The target was the molybdopterin synthase sulfur carrier subunit from Orbilia oligospora.

Target sequence: MASTFTVLYFASAHTYTGKSEDAVPGPMTVSKLFPYLEEKYPGFRKKVLGSCALSVNLDYVDLAEDSEREIQNGDEVGIIPPVSSG

Starting minibinder: SSKEYASPISFFQAHVADTKAIIARLESMELGPKEKKELAFNKKFLRILNHLIKNVKGFLAAEIIKENQ

Computed backbone of the complex, before any changes:
Amino acid sequence: MASTFTVLYFASAHTYTGKSEDAVPGPMTVSKLFPYLEEKYPGFRKKVLGSCALSVNLDYVDLAEDSEREIQNGDEVGIIPPVSSG
Amino acid sequence: SSKEYASPISFFQAHVADTKAIIARLESMELGPKEKKELAFNKKFLRILNHLIKNVKGFLAAEIIKENQ
């Protein structure tokens, strides 16, 4: 029985957190995930999450329209910020 | 000047290009355990990116078909 879902940190999200992934207790909505991650990584919302794309189990998530999508235990969530500019 | 032509596809395609370059560089090197993990992580990212691009293109194609019916 899964009691967590996986958050994968790509690009600058990996740099900011120092990790490739976290196990996060769920289920929770996307709208709840961001405050959870901010508490764990202070400044994360401003530095990373505010401009990122989000995937849930290889599905693209439109944050403006899908913030109440529930992430289930066993899911994989990808945090994909923009490619860093030079 | 720049225009708002950026789409979810072009967002992901920029990552595809960057990630492919990282993979190519790692595959040209002698790999220790850290580099092997980095290679695997970047290959996973590339797979996710390619799938996301396909999903967005499939969604757009389905919307066009509906409008033409």

All structures and binding changes described here were computational predictions, not laboratory measurements.

## Trial 1: H51S

The binder with H51S, in helix 2, was predicted to bind better and became the incumbent. Histidine had rested against L58 in a target loop. Serine kept that contact and added a hydrogen bond to the L58 backbone, while binder N55 lost its own bond there. A short hydroxyl side chain may suit this close approach to the main chain.

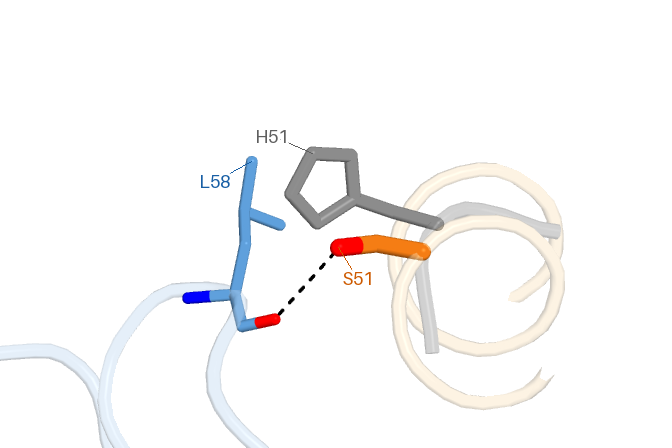
H51S beside target L58, with the old side chain in gray, the new one in orange and the target in blue. Each close-up shows one of several predicted models, with close polar atoms joined by dashes; the text goes by what most predictions agree on, which may be fewer bonds.

## Trial 2: S51R

At the same position, S51R was strongly disfavored by the calculation, so serine stayed. Arginine still lay against target L58 but made no backbone hydrogen bond. Losing that bond probably contributed, and arginine's length and charge may have added to the cost.

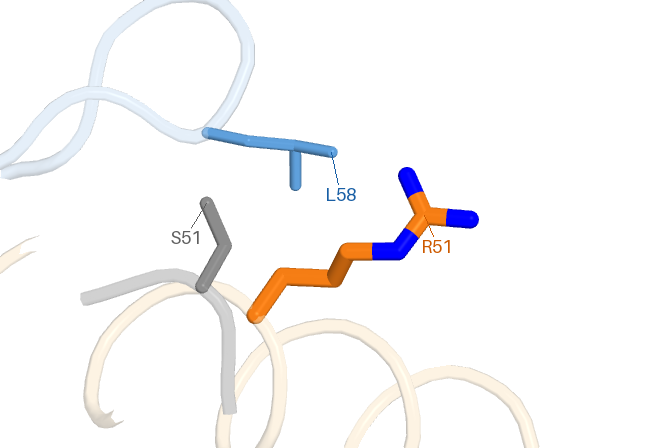
S51R shown with target L58.

## Trial 3: L52F

L52F, the next position along helix 2, was predicted to bind far worse and was dropped. Leucine had nestled against the target strand residues S55, D59 and Y60. The edited binder could not be placed reliably, so its contacts offered no explanation, though a rigid ring may have been too bulky for this site.

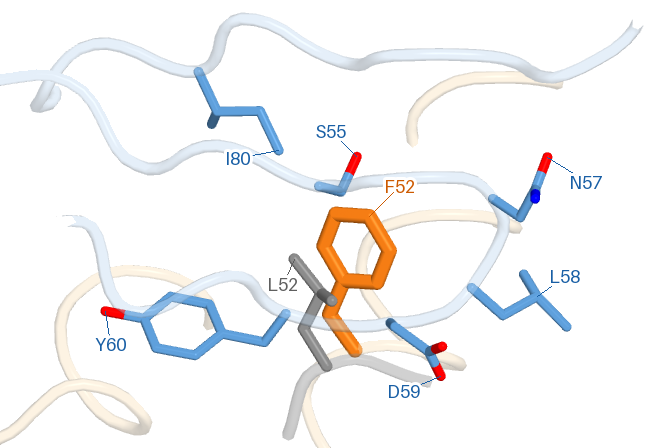
L52F with target S55, N57, L58, D59, Y60 and I80.

## Trial 4: N55Q

The calculation favored N55Q, in helix 2, and the edit joined H51S in the incumbent. Asparagine had only grazed target L58, D59 and Y60. Glutamine hydrogen-bonded to the backbones of L58 and Y60 and packed against D59 and Y60, suggesting that one extra methylene brought the amide within reach. The gain came even though binder E4 now sat near the like-charged target D62.

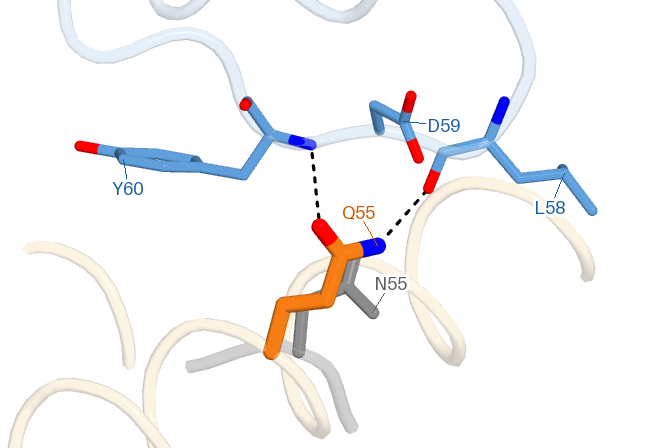
N55Q alongside target L58, D59 and Y60.

## Trial 5: F59L

With F59L, farther along helix 2, predicted binding was about the same, and the incumbent stood. Both phenylalanine and leucine leaned on target Y60, so this contact apparently did not require an aromatic partner.

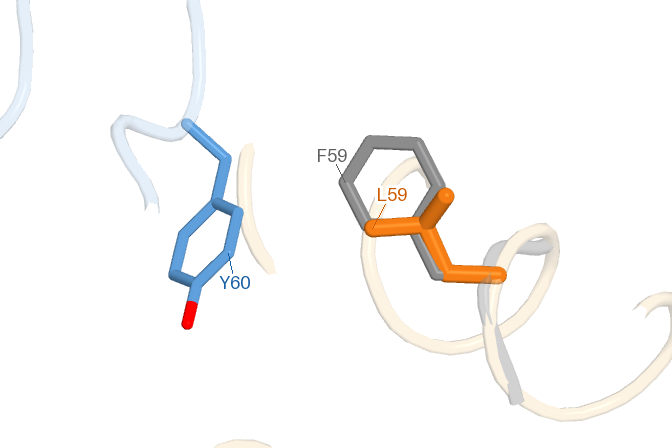
F59L next to target Y60.

## Trial 6: F41T

The helix 2 edit F41T was predicted to bind worse and was not kept. Phenylalanine had lain against target F10 and S20, whereas threonine found no lasting contact. The smaller, more polar side chain probably could not reach far enough to cover the target's ring.

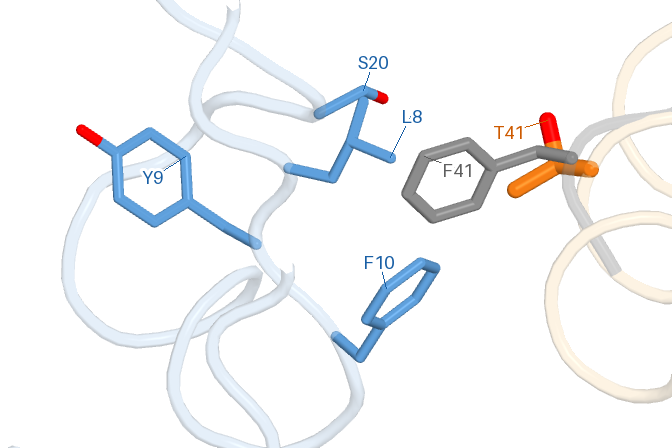
F41T with target L8, Y9, F10 and S20.

## Trial 7: D18S

In helix 1, D18S made little difference to the calculation, and aspartate remained. It had only brushed V83 in a target loop, and serine made no consistent contact, so there seemed little to lose. Binder E4 also no longer sat near target D62, with no evident benefit.

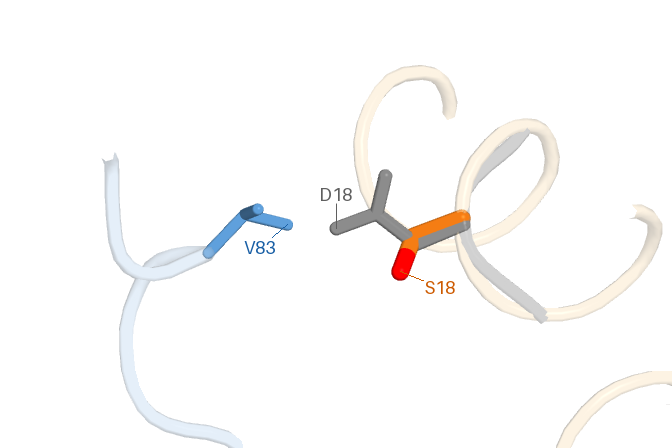
D18S shown with target V83.

## Trial 8: R47M

R47M, in helix 2, was neither favored nor disfavored, leaving the incumbent unchanged. Arginine had scarcely reached target L58, while methionine settled against it. The contacts did not explain why this added hydrophobic packing brought no predicted gain.

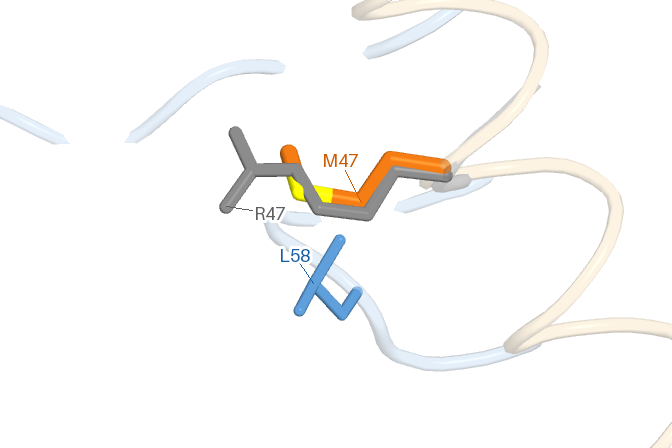
R47M beside target L58.

## Trial 9: F45L

The calculation disfavored F45L, in helix 2, and phenylalanine was retained. Its ring had bridged the target strand residues F10 and I80, but leucine reached only F10. Elsewhere, binder A14 lost contact with target V83, and binder E4 was no longer close to target D62. Hydrophobicity alone seemed insufficient without the shape to span the patch.

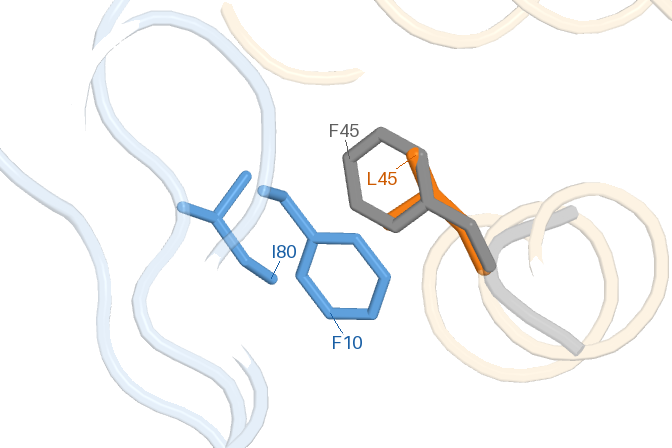
F45L with target F10 and I80.

## Trial 10: F45Y

A binder carrying F45Y was predicted to bind far worse and was set aside. Tyrosine touched target F10 and I80 just as phenylalanine had, and the like-charge pairing of binder E4 with target D62 disappeared, so the contacts did not account for the drop. One possibility is that the added hydroxyl was costly to bury in nonpolar surroundings.

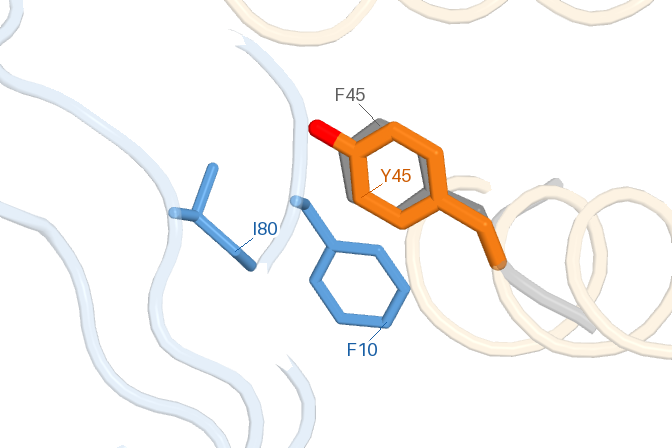
F45Y with target F10 and I80.

## Trial 11: E4M

Predicted binding held steady with E4M, early in helix 1, and the edit was not carried forward. Glutamate had placed a negative charge near target D62. Methionine removed that charge but made no persistent contact. Any repulsion was probably weak, as it often is between charges exposed to water.

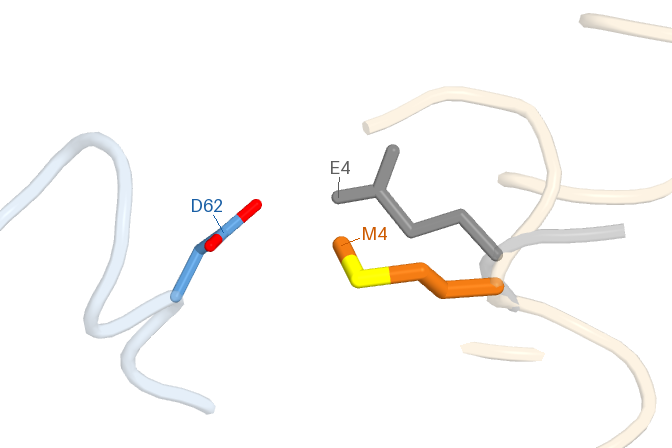
E4M shown with target D62.

## Trial 12: P8T

P8T, in helix 1, was favored by the calculation and entered the incumbent alongside H51S and N55Q. In the previous incumbent, proline had only skimmed target Y60, whereas threonine packed against it. Binder E4 also ceased to sit near target D62, but removing that pairing had not helped in trial 11. The fuller Y60 contact was a likelier cause, perhaps aided by releasing proline's backbone constraint.

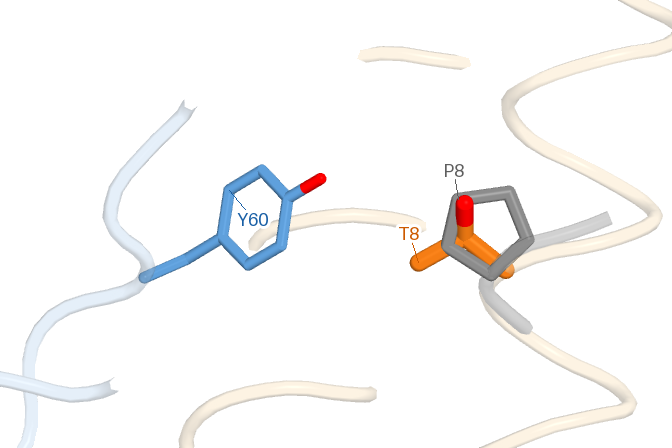
P8T next to target Y60.

## Trial 13: F11M

The helix 1 edit F11M was predicted to bind about as well as the incumbent, which stayed. Phenylalanine had covered target A53, I80, P81 and P82. Methionine kept only P82, and binder H15 lost its contact with target I80. However, binder Y5 gained a hydrogen bond to target D62, and binder Q55 gained packing against target Y60. These gains may have offset the losses.

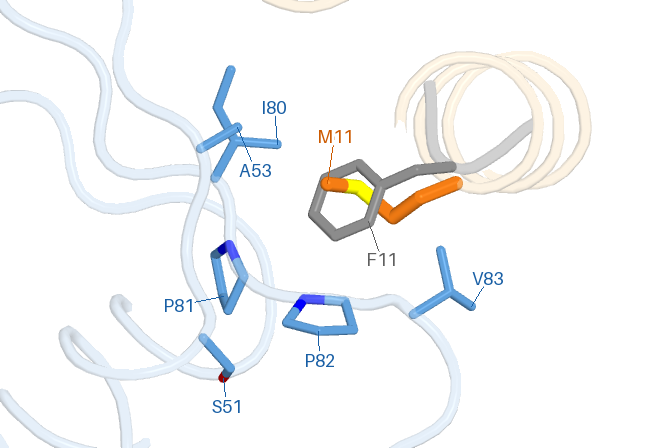
F11M with target S51, A53, I80, P81, P82 and V83.

## Trial 14: F45M

Back in helix 2, F45M was heavily disfavored and was discarded. Like leucine, methionine held target F10 but lost I80. The packing around target F10 also shifted, as binder H15 and L49 gained contact with it and binder F41 lost contact. A flexible chain apparently could not stand in for the flat, nonpolar ring.

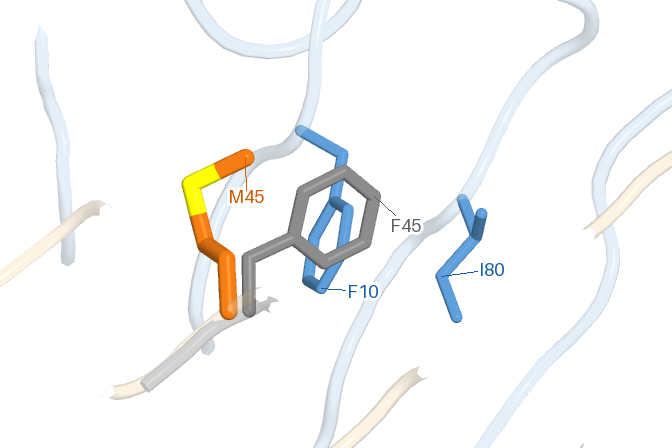
F45M with target F10 and I80.

## Trial 15: H15N

The calculation was indifferent to H15N, in helix 1, so histidine remained. Asparagine preserved the hydrogen bond to the backbone of target P81 and the contact with V83, but gave up I80. Binder D18, F41 and K44 picked up contacts with target V83, Y9 and L8, respectively. The preserved bond, the new packing or both may have kept the result level.

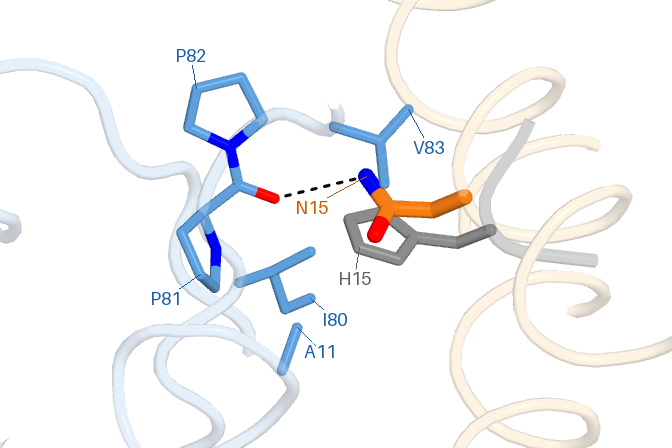
H15N with target A11, I80, P81, P82 and V83.

## Trial 16: L52M

L52M, in helix 2, left predicted binding essentially unchanged and was not adopted. Methionine kept leucine's contacts with target S55, D59 and Y60 and also reached I80, while binder Q55 lost its packing against target D59. Taken with L52F, this suggested that the site accepts an adaptable chain more readily than a bulky ring.

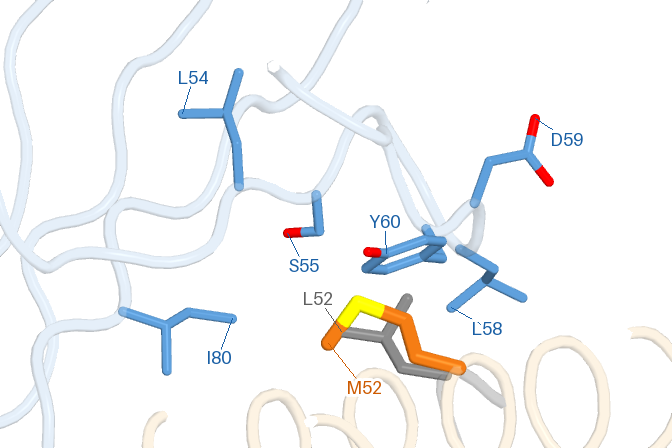
L52M with target L54, S55, L58, D59, Y60 and I80.

## Trial 17: F12I

With F12I, in helix 1, the binder was predicted to bind worse, and the incumbent was kept. Phenylalanine had stretched across target A53, Y60 and I80, while isoleucine maintained no contact with the target. The shorter, branched side chain probably fell short of this hydrophobic surface.

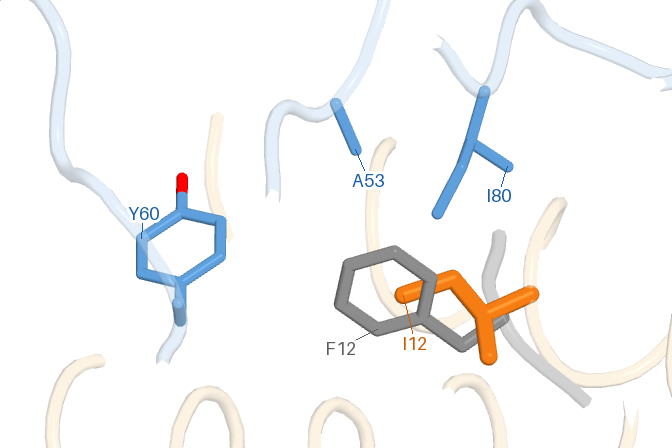
F12I with target A53, Y60 and I80.

## The resulting design

The best design overall carried P8T, H51S and N55Q. It was predicted to bind far better than the starting binder, and its interface was modelled with confidence.

Final sequence: SSKEYASTISFFQAHVADTKAIIARLESMELGPKEKKELAFNKKFLRILNSLIKQVKGFLAAEIIKENQ

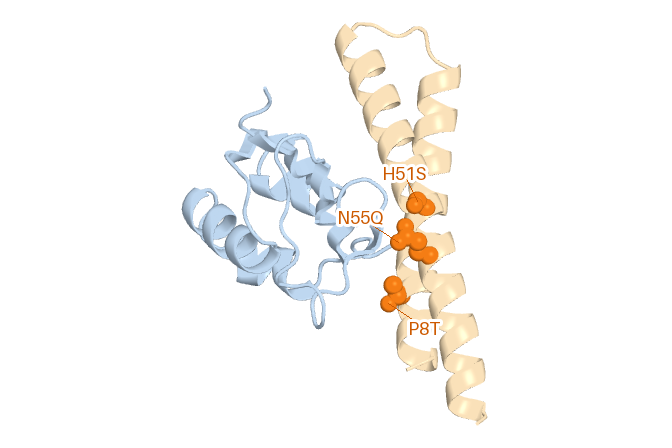
The whole final complex, with the target in pale blue, the binder in pale orange and the side chains that differ from the start as orange spheres.

## What this target wants

The predictions favored broad nonpolar side chains over the target surface formed by F10, A53, Y60 and I80. Phenylalanine at binder positions 12, 41 and 45 outperformed every replacement tried, and at 45 even tyrosine was strongly disfavored. Other hydrophobic positions were more forgiving: 11 and 52 accepted methionine, and 59 accepted leucine.

Along target L58 to Y60, the calculation favored polar side chains of a length suited to bonding with the backbone, serine at binder 51 and glutamine at 55, together with threonine at 8 against the tyrosine. At binder 15, either histidine or asparagine supplied the bond to the backbone of target P81. Binder K44 formed a salt bridge with target E76, though no trial tested its value.

The predictions argued against shrinking the rings at binder 12 and 41, altering the ring at 45, or placing arginine at 51 or phenylalanine at 52. Edits at the lightly engaged binder positions 4, 18 and 47 offered no predicted gain.